Client: How does a small protein grip a surface that mixes greasy and aromatic side chains with polar groups, which need new partners once they lose their water? My target is a Gfo/Idh/MocA-like oxidoreductase N-terminal domain-containing protein from Nocardia.

Target sequence: MRTHPTAFAWVDLAVSPWSELDNARIRRLARQLGYRLYWPRPSVLPLVDQIRAADVDAVIAPSPTHFDVIQLHALMCVVDVETAEPRMSFARWTTFPGMVGQA

Starting minibinder: SEKRFKHTSKSGINYEVVVDENGNIRVYREGKPVPELLGGKVRSKDMSDEELKEYLKLLIEAVDLLLLEEQ

Predicted complex (target, then binder):
Amino acid sequence: MRTHPTAFAWVDLAVSPWSELDNARIRRLARQLGYRLYWPRPSVLPLVDQIRAADVDAVIAPSPTHFDVIQLHALMCVVDVETAEPRMSFARWTTFPGMVGQA
Amino acid sequence: SEKRFKHTSKSGINYEVVVDENGNIRVYREGKPVPELLGGKVRSKDMSDEELKEYLKLLIEAVDLLLLEEQ
């Protein structure tokens, strides 16, 4: 049971042209949405495993280009996904489509 | 007015994505709605149609993987 919503700050340094600007975009969005930010240390673990270990409610990234298809697929099973510019928001899957059809 | 995009996934499944005037995303897979994805929203007004298509293709491919795993 959480009393303060927390978001994982994610910037893919291979994609980010200016990480300080991207960090500022994440901070601004977190304030707007009411999230406390978790800033991860560098890790060799897959992103989804880092996010699971951090036990956060959401991931905030500068844009969708910071995710590949595999990452986005895995993250949508675990957390809400928010991006700053473009501003997009994807609610976490509460039920997989096939699971709704099970009697 | 609504914006509509069609995309055939890597696995060969035909998707249509509709983004309404408020930015709400609706996804159709082979003509059938996928209601669990209705929580997605586009909130930026400055995004070109080309940029939007690229981001929606990423979303569709992630969704396609998820739905194929259910089959």

Consultant: It has to match both shape and chemistry. Every structure I describe, and every gain, loss or neutral effect, is a computational estimate rather than a measurement. The starting binder has no reliably predicted position on the target.

Client: What does the binder loop mutation S44T do?

Consultant: Predicted affinity falls. Neither the serine nor the threonine version can be placed with confidence, so contacts cannot explain why. The start remains the working design.

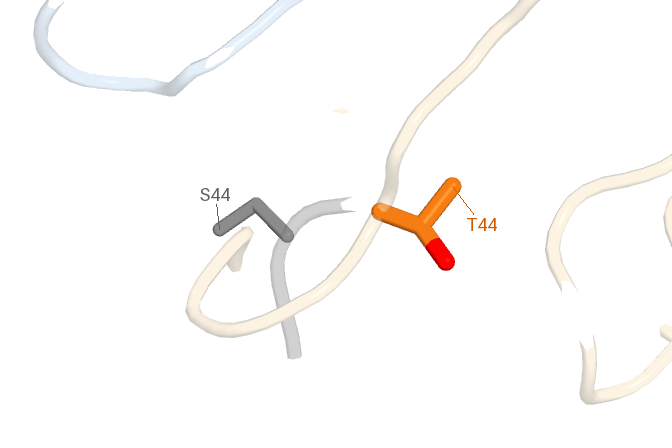
S44T, with the old binder laid onto the new pose, shows the old side chain in gray and the new in orange, while target residues, otherwise blue, are too distant to appear. Only one of the repeated predictions is pictured each time, with dashes for its possible hydrogen bonds; the description keeps to bonds found in a majority of the models.

Client: And L37E, also in a loop?

Consultant: This variant is expected to be a much stronger binder and becomes the working design. A credible pose appears, with binder E37 against target T95 and F96. Glutamate can accept hydrogen bonds, so it may suit this partly polar target loop better than leucine does.

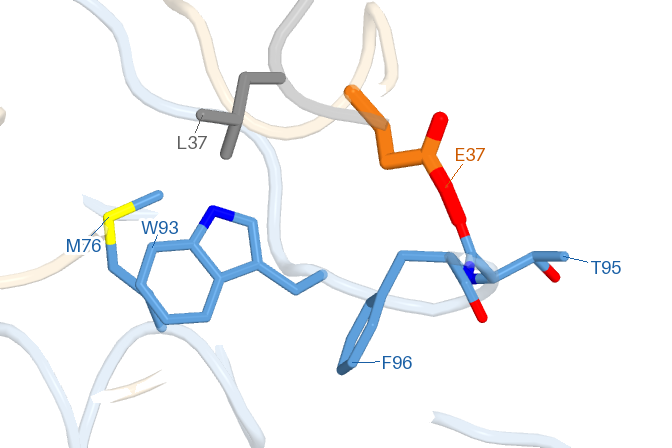
L37E is shown with target M76, W93, T95 and F96.

Client: What about E69L in the binder's helix?

Consultant: The modelled interaction gets weaker. Binder E69 hydrogen-bonds to target H73, whereas leucine only grazes that ring. Losing the bond is the likely cost, and glutamate stays.

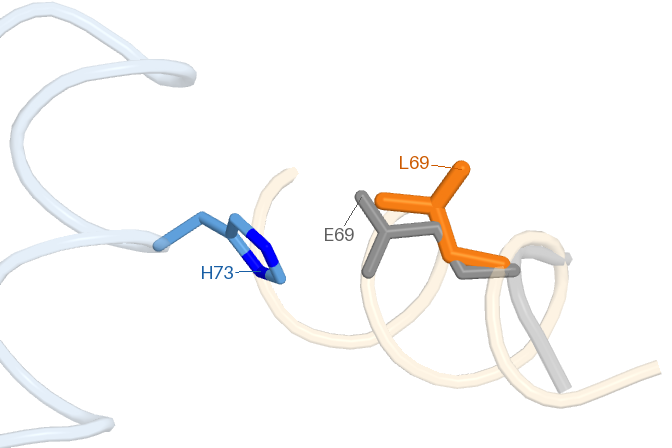
E69L is shown with target H73.

Client: How does L38A/G40A/R43Y fare, in and around a binder strand?

Consultant: Predicted affinity rises, and all three mutations carry forward. Binder A38 keeps leucine's contact with target F96 but not W93. Binder A40 rests on target F90, which glycine hardly reached. Binder Y43 retains the backbone hydrogen bond to target R87, gives up a hydrogen bond to target S89, and lies along target R87, M88 and S89. Removing the repulsion between neighboring arginines plausibly helps, but no single mutation can take the credit.

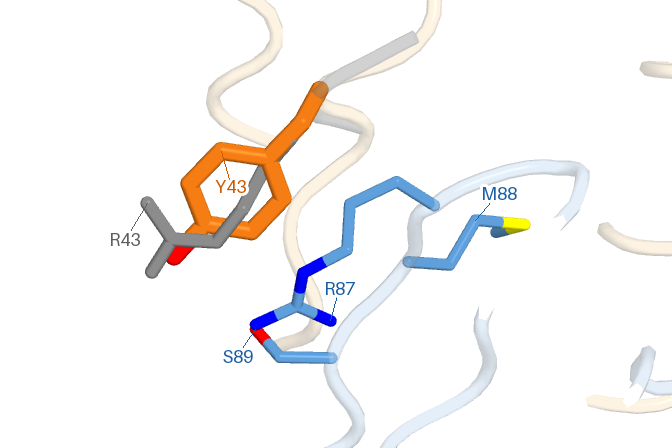
R43Y is shown with target R87, M88 and S89.

Client: Suppose the helix takes A62K?

Consultant: That is strongly disfavored by the calculation. Binder A62 nestles against target L72 and H73; with lysine, no dependable pose remains. A long, charged side chain probably cannot fit there.

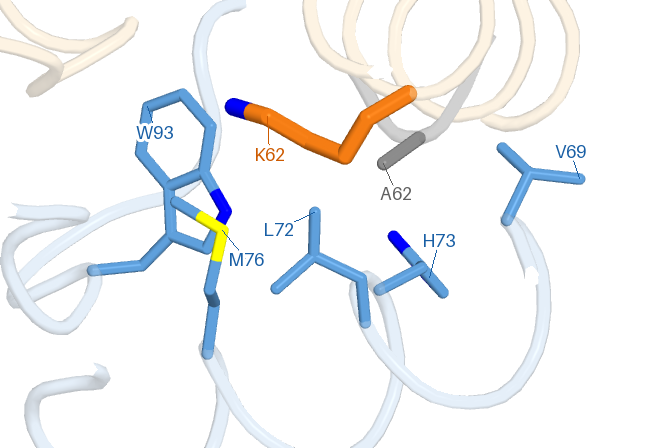
A62K is shown with target V69, L72, H73, M76 and W93.

Client: And L65S, a turn along the helix?

Consultant: Predicted affinity falls sharply. Leucine covers target V69 and H73. Serine still touches the histidine and even hydrogen-bonds to it, but loses the valine. The new bond apparently cannot replace the nonpolar packing.

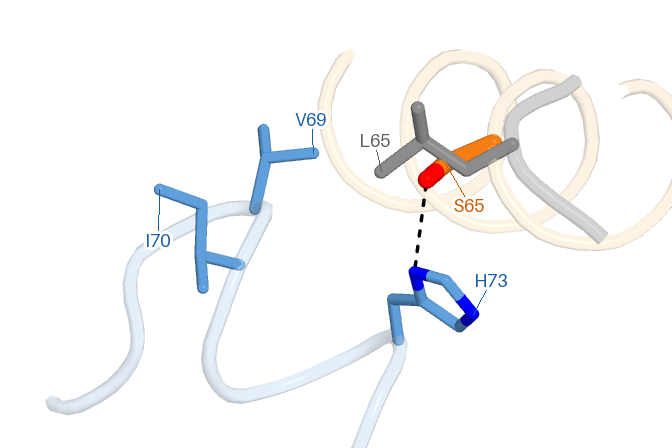
L65S is shown with target V69, I70 and H73.

Client: What happens with G39Y, just before the strand?

Consultant: It is computed to be unfavorable. Glycine only brushes target M76, F90 and A91, while tyrosine gains a backbone hydrogen bond with that alanine. These contacts do not explain the decline, though the loop may need glycine's flexibility.

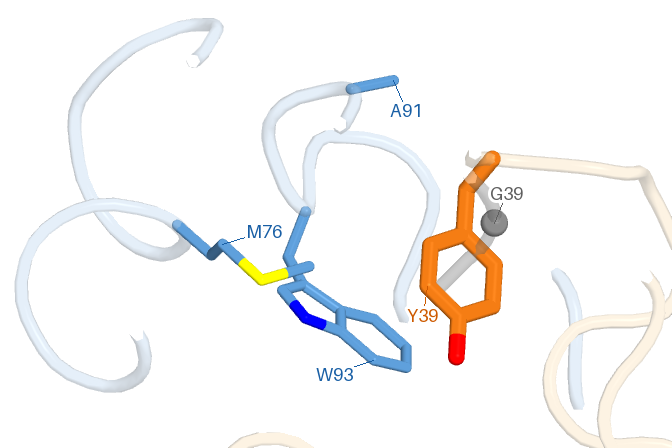
G39Y is shown with target M76, A91 and W93.

Client: How about A38Y/A40M/E61F, spanning loop, strand and helix?

Consultant: The modelled interaction gets far weaker. In the working design, these positions touch target F96, F90 and V69, respectively; the variant cannot be confidently placed at all. Added bulk may crowd the interface, but the blame cannot be assigned to any one mutation.

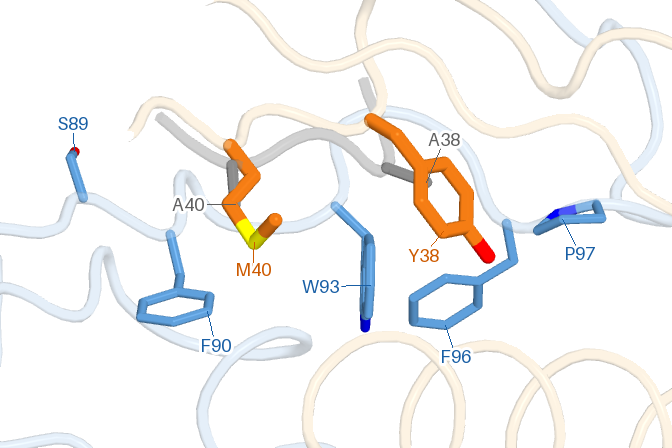
A38Y/A40M is shown with target S89, F90, W93, F96 and P97.

Client: What does S44Y do?

Consultant: It is expected to give a much weaker binder. Serine sits against target P86 and shares a backbone hydrogen bond with target R87. Tyrosine holds no lasting contact, and binder Y43, L58 and L66 lose contacts too. A large ring seems to unsettle packing well beyond its own loop.

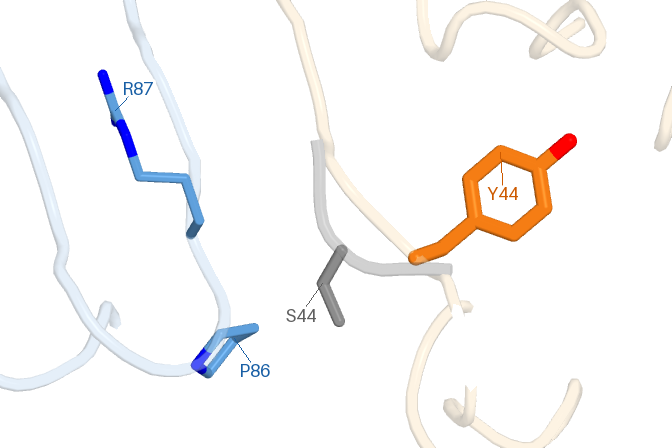
S44Y is shown with target P86 and R87.

Client: And A62I in the helix?

Consultant: It is computed to be highly unfavorable. Isoleucine keeps target L72 and H73 and reaches target M76, but binder L59 loses that methionine, and binder L58 loses target P64 and D68. The branched side chain may wedge the helix away, suggesting that size matters here even without charge.

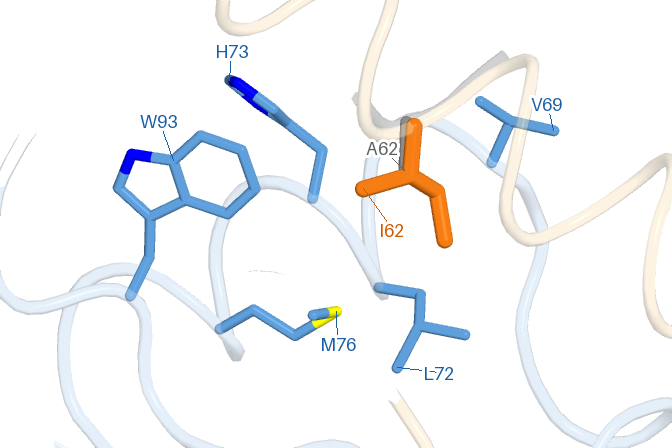
A62I is shown with target V69, L72, H73, M76 and W93.

Client: What about E70L, near the helix's end?

Consultant: The modelled interaction gets stronger, so the mutation joins the working design. Glutamate scarcely meets target F96, while leucine settles against target F96 and M99. A hydrocarbon side chain is presumably the better partner for these greasy residues.

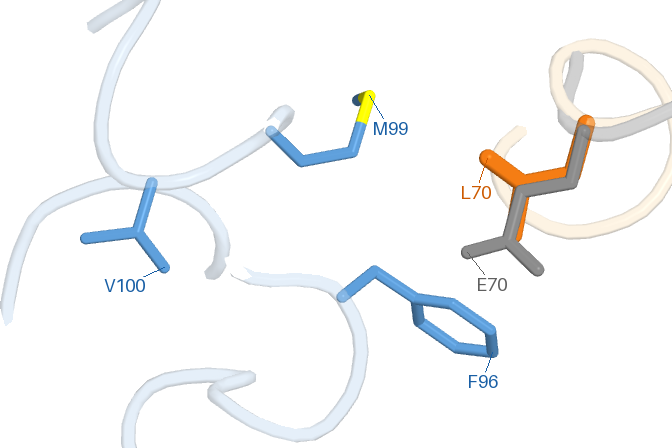
E70L is shown with target F96, M99 and V100.

Client: How does the charge reversal E37K fare?

Consultant: Predicted affinity falls. Glutamate hydrogen-bonds to both the backbone and side chain of target T95, whereas lysine merely skims that loop. Lysine's side chain cannot accept hydrogen bonds, which probably outweighs the contacts gained by binder G39 and L66.

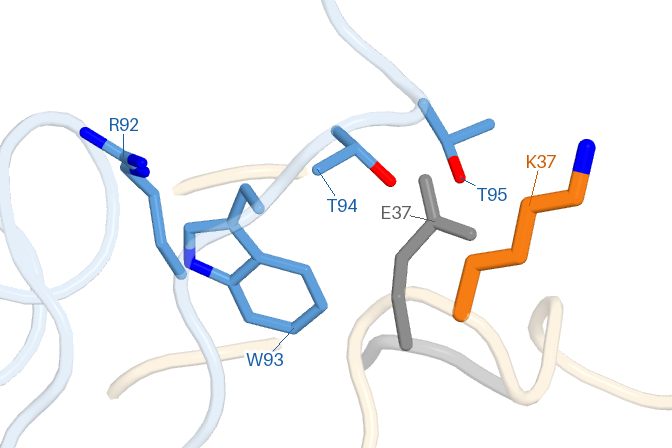
E37K is shown with target R92, W93, T94 and T95.

Client: And Y43I, just past the strand?

Consultant: It is disfavored by the calculation. Isoleucine preserves the backbone bond and packing with target R87, but lacks tyrosine's contacts with target M88 and S89. Although binder S44 and M47 gain contacts, the broad ring seems to cover this stretch better.

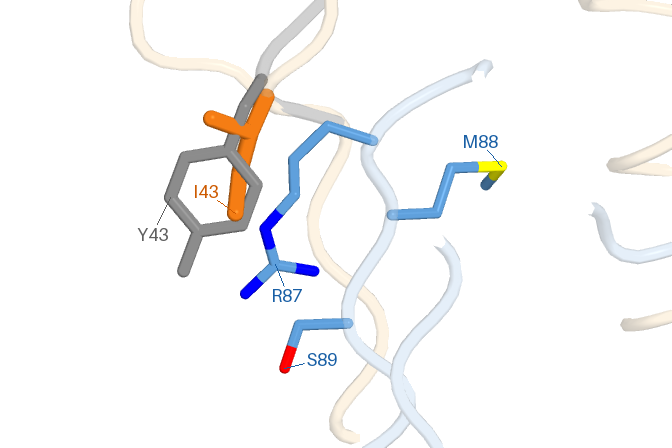
Y43I is shown with target R87, M88 and S89.

Client: What happens with A62L?

Consultant: Predicted affinity falls steeply. Beyond alanine's partners, leucine reaches target M76, F90 and W93, but the pose shifts. Binder K41 and Y43 lose their backbone bonds to target S89 and R87, and binder A40 leaves target F90. As with lysine and isoleucine, extra bulk appears to disturb the wider fit.

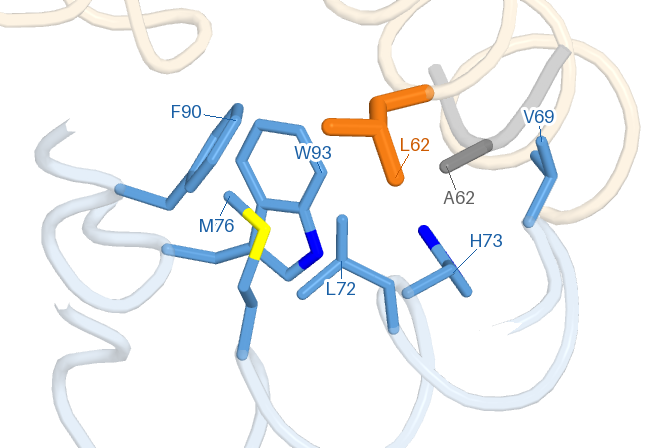
A62L is shown with target V69, L72, H73, M76, F90 and W93.

Client: What about I25V, in another binder strand?

Consultant: It is favored by the calculation and enters the working design. Isoleucine only just reaches target M88, and valine makes no consistent target contact. Elsewhere, binder E37 gains a hydrogen bond to the backbone of target F96, and binder L70 meets target P97. The benefit may be indirect; the local contacts do not account for it.

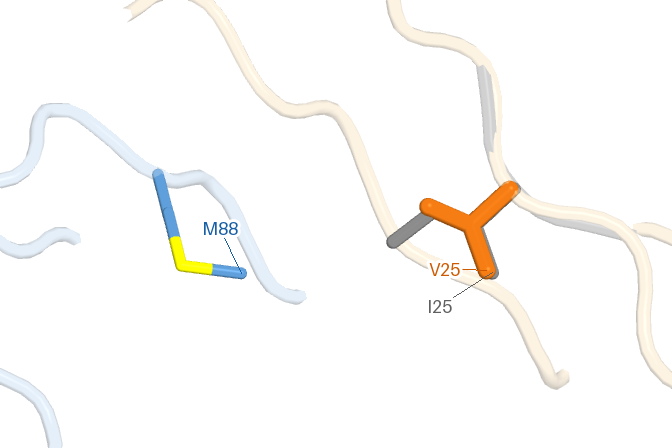
I25V is shown with target M88.

Client: And V63M in the helix?

Consultant: Predicted affinity is essentially unchanged, so valine stays. Either side chain makes only glancing contact with target W93. Gains at binder A38, G39 and M47 may offset binder E37's lost contacts with target W93 and T94.

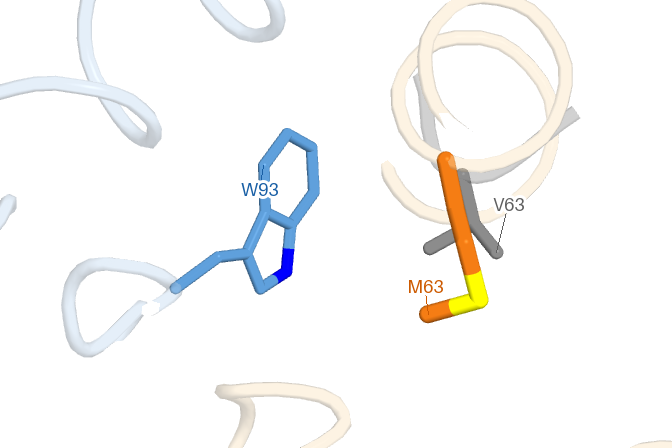
V63M is shown with target W93.

Client: Which design ranks highest overall?

Consultant: The one carrying I25V/L37E/L38A/G40A/R43Y/E70L. It has a confidently modelled interface and is expected to be a far stronger binder than the start.

Its sequence: SEKRFKHTSKSGINYEVVVDENGNVRVYREGKPVPEEAGAKVYSKDMSDEELKEYLKLLIEAVDLLLLELQ

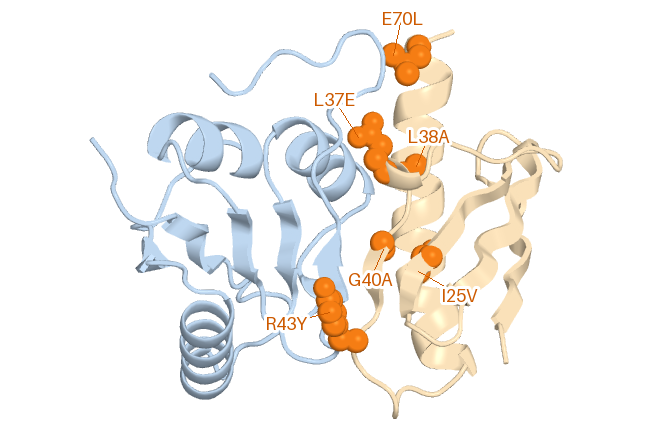
The whole final complex shows the target in pale blue and the binder in pale orange, with side chains that differ from the start as orange spheres.

Client: So what does this target want from a binder?

Consultant: The predictions favor a helix with a largely nonpolar face. Binder Y55, L58, L59 and L65 cover the target's helical region and nearby residues, while binder L66, L67 and L70 gather around target F96. Within that face, binder position 62 is best kept as small as alanine, and position 69 as a glutamate that hydrogen-bonds to target H73.

Alongside the helix, they favor backbone pairing of binder K41, Y43 and S44 with target S89 and R87, with tyrosine at 43 and serine at 44. In the preceding binder loop, they favor glycine at 39 and glutamate at 37, which bonds to target T94, T95 and F96. Alanines at binder 38 and 40 fit, though the evidence comes only from combined mutations.

The predictions argue against extra bulk at binder 39, 44 or 62, leucine or lysine at 37, and serine at 65. A new local contact is a poor trade when it disturbs the rest of the modelled interface.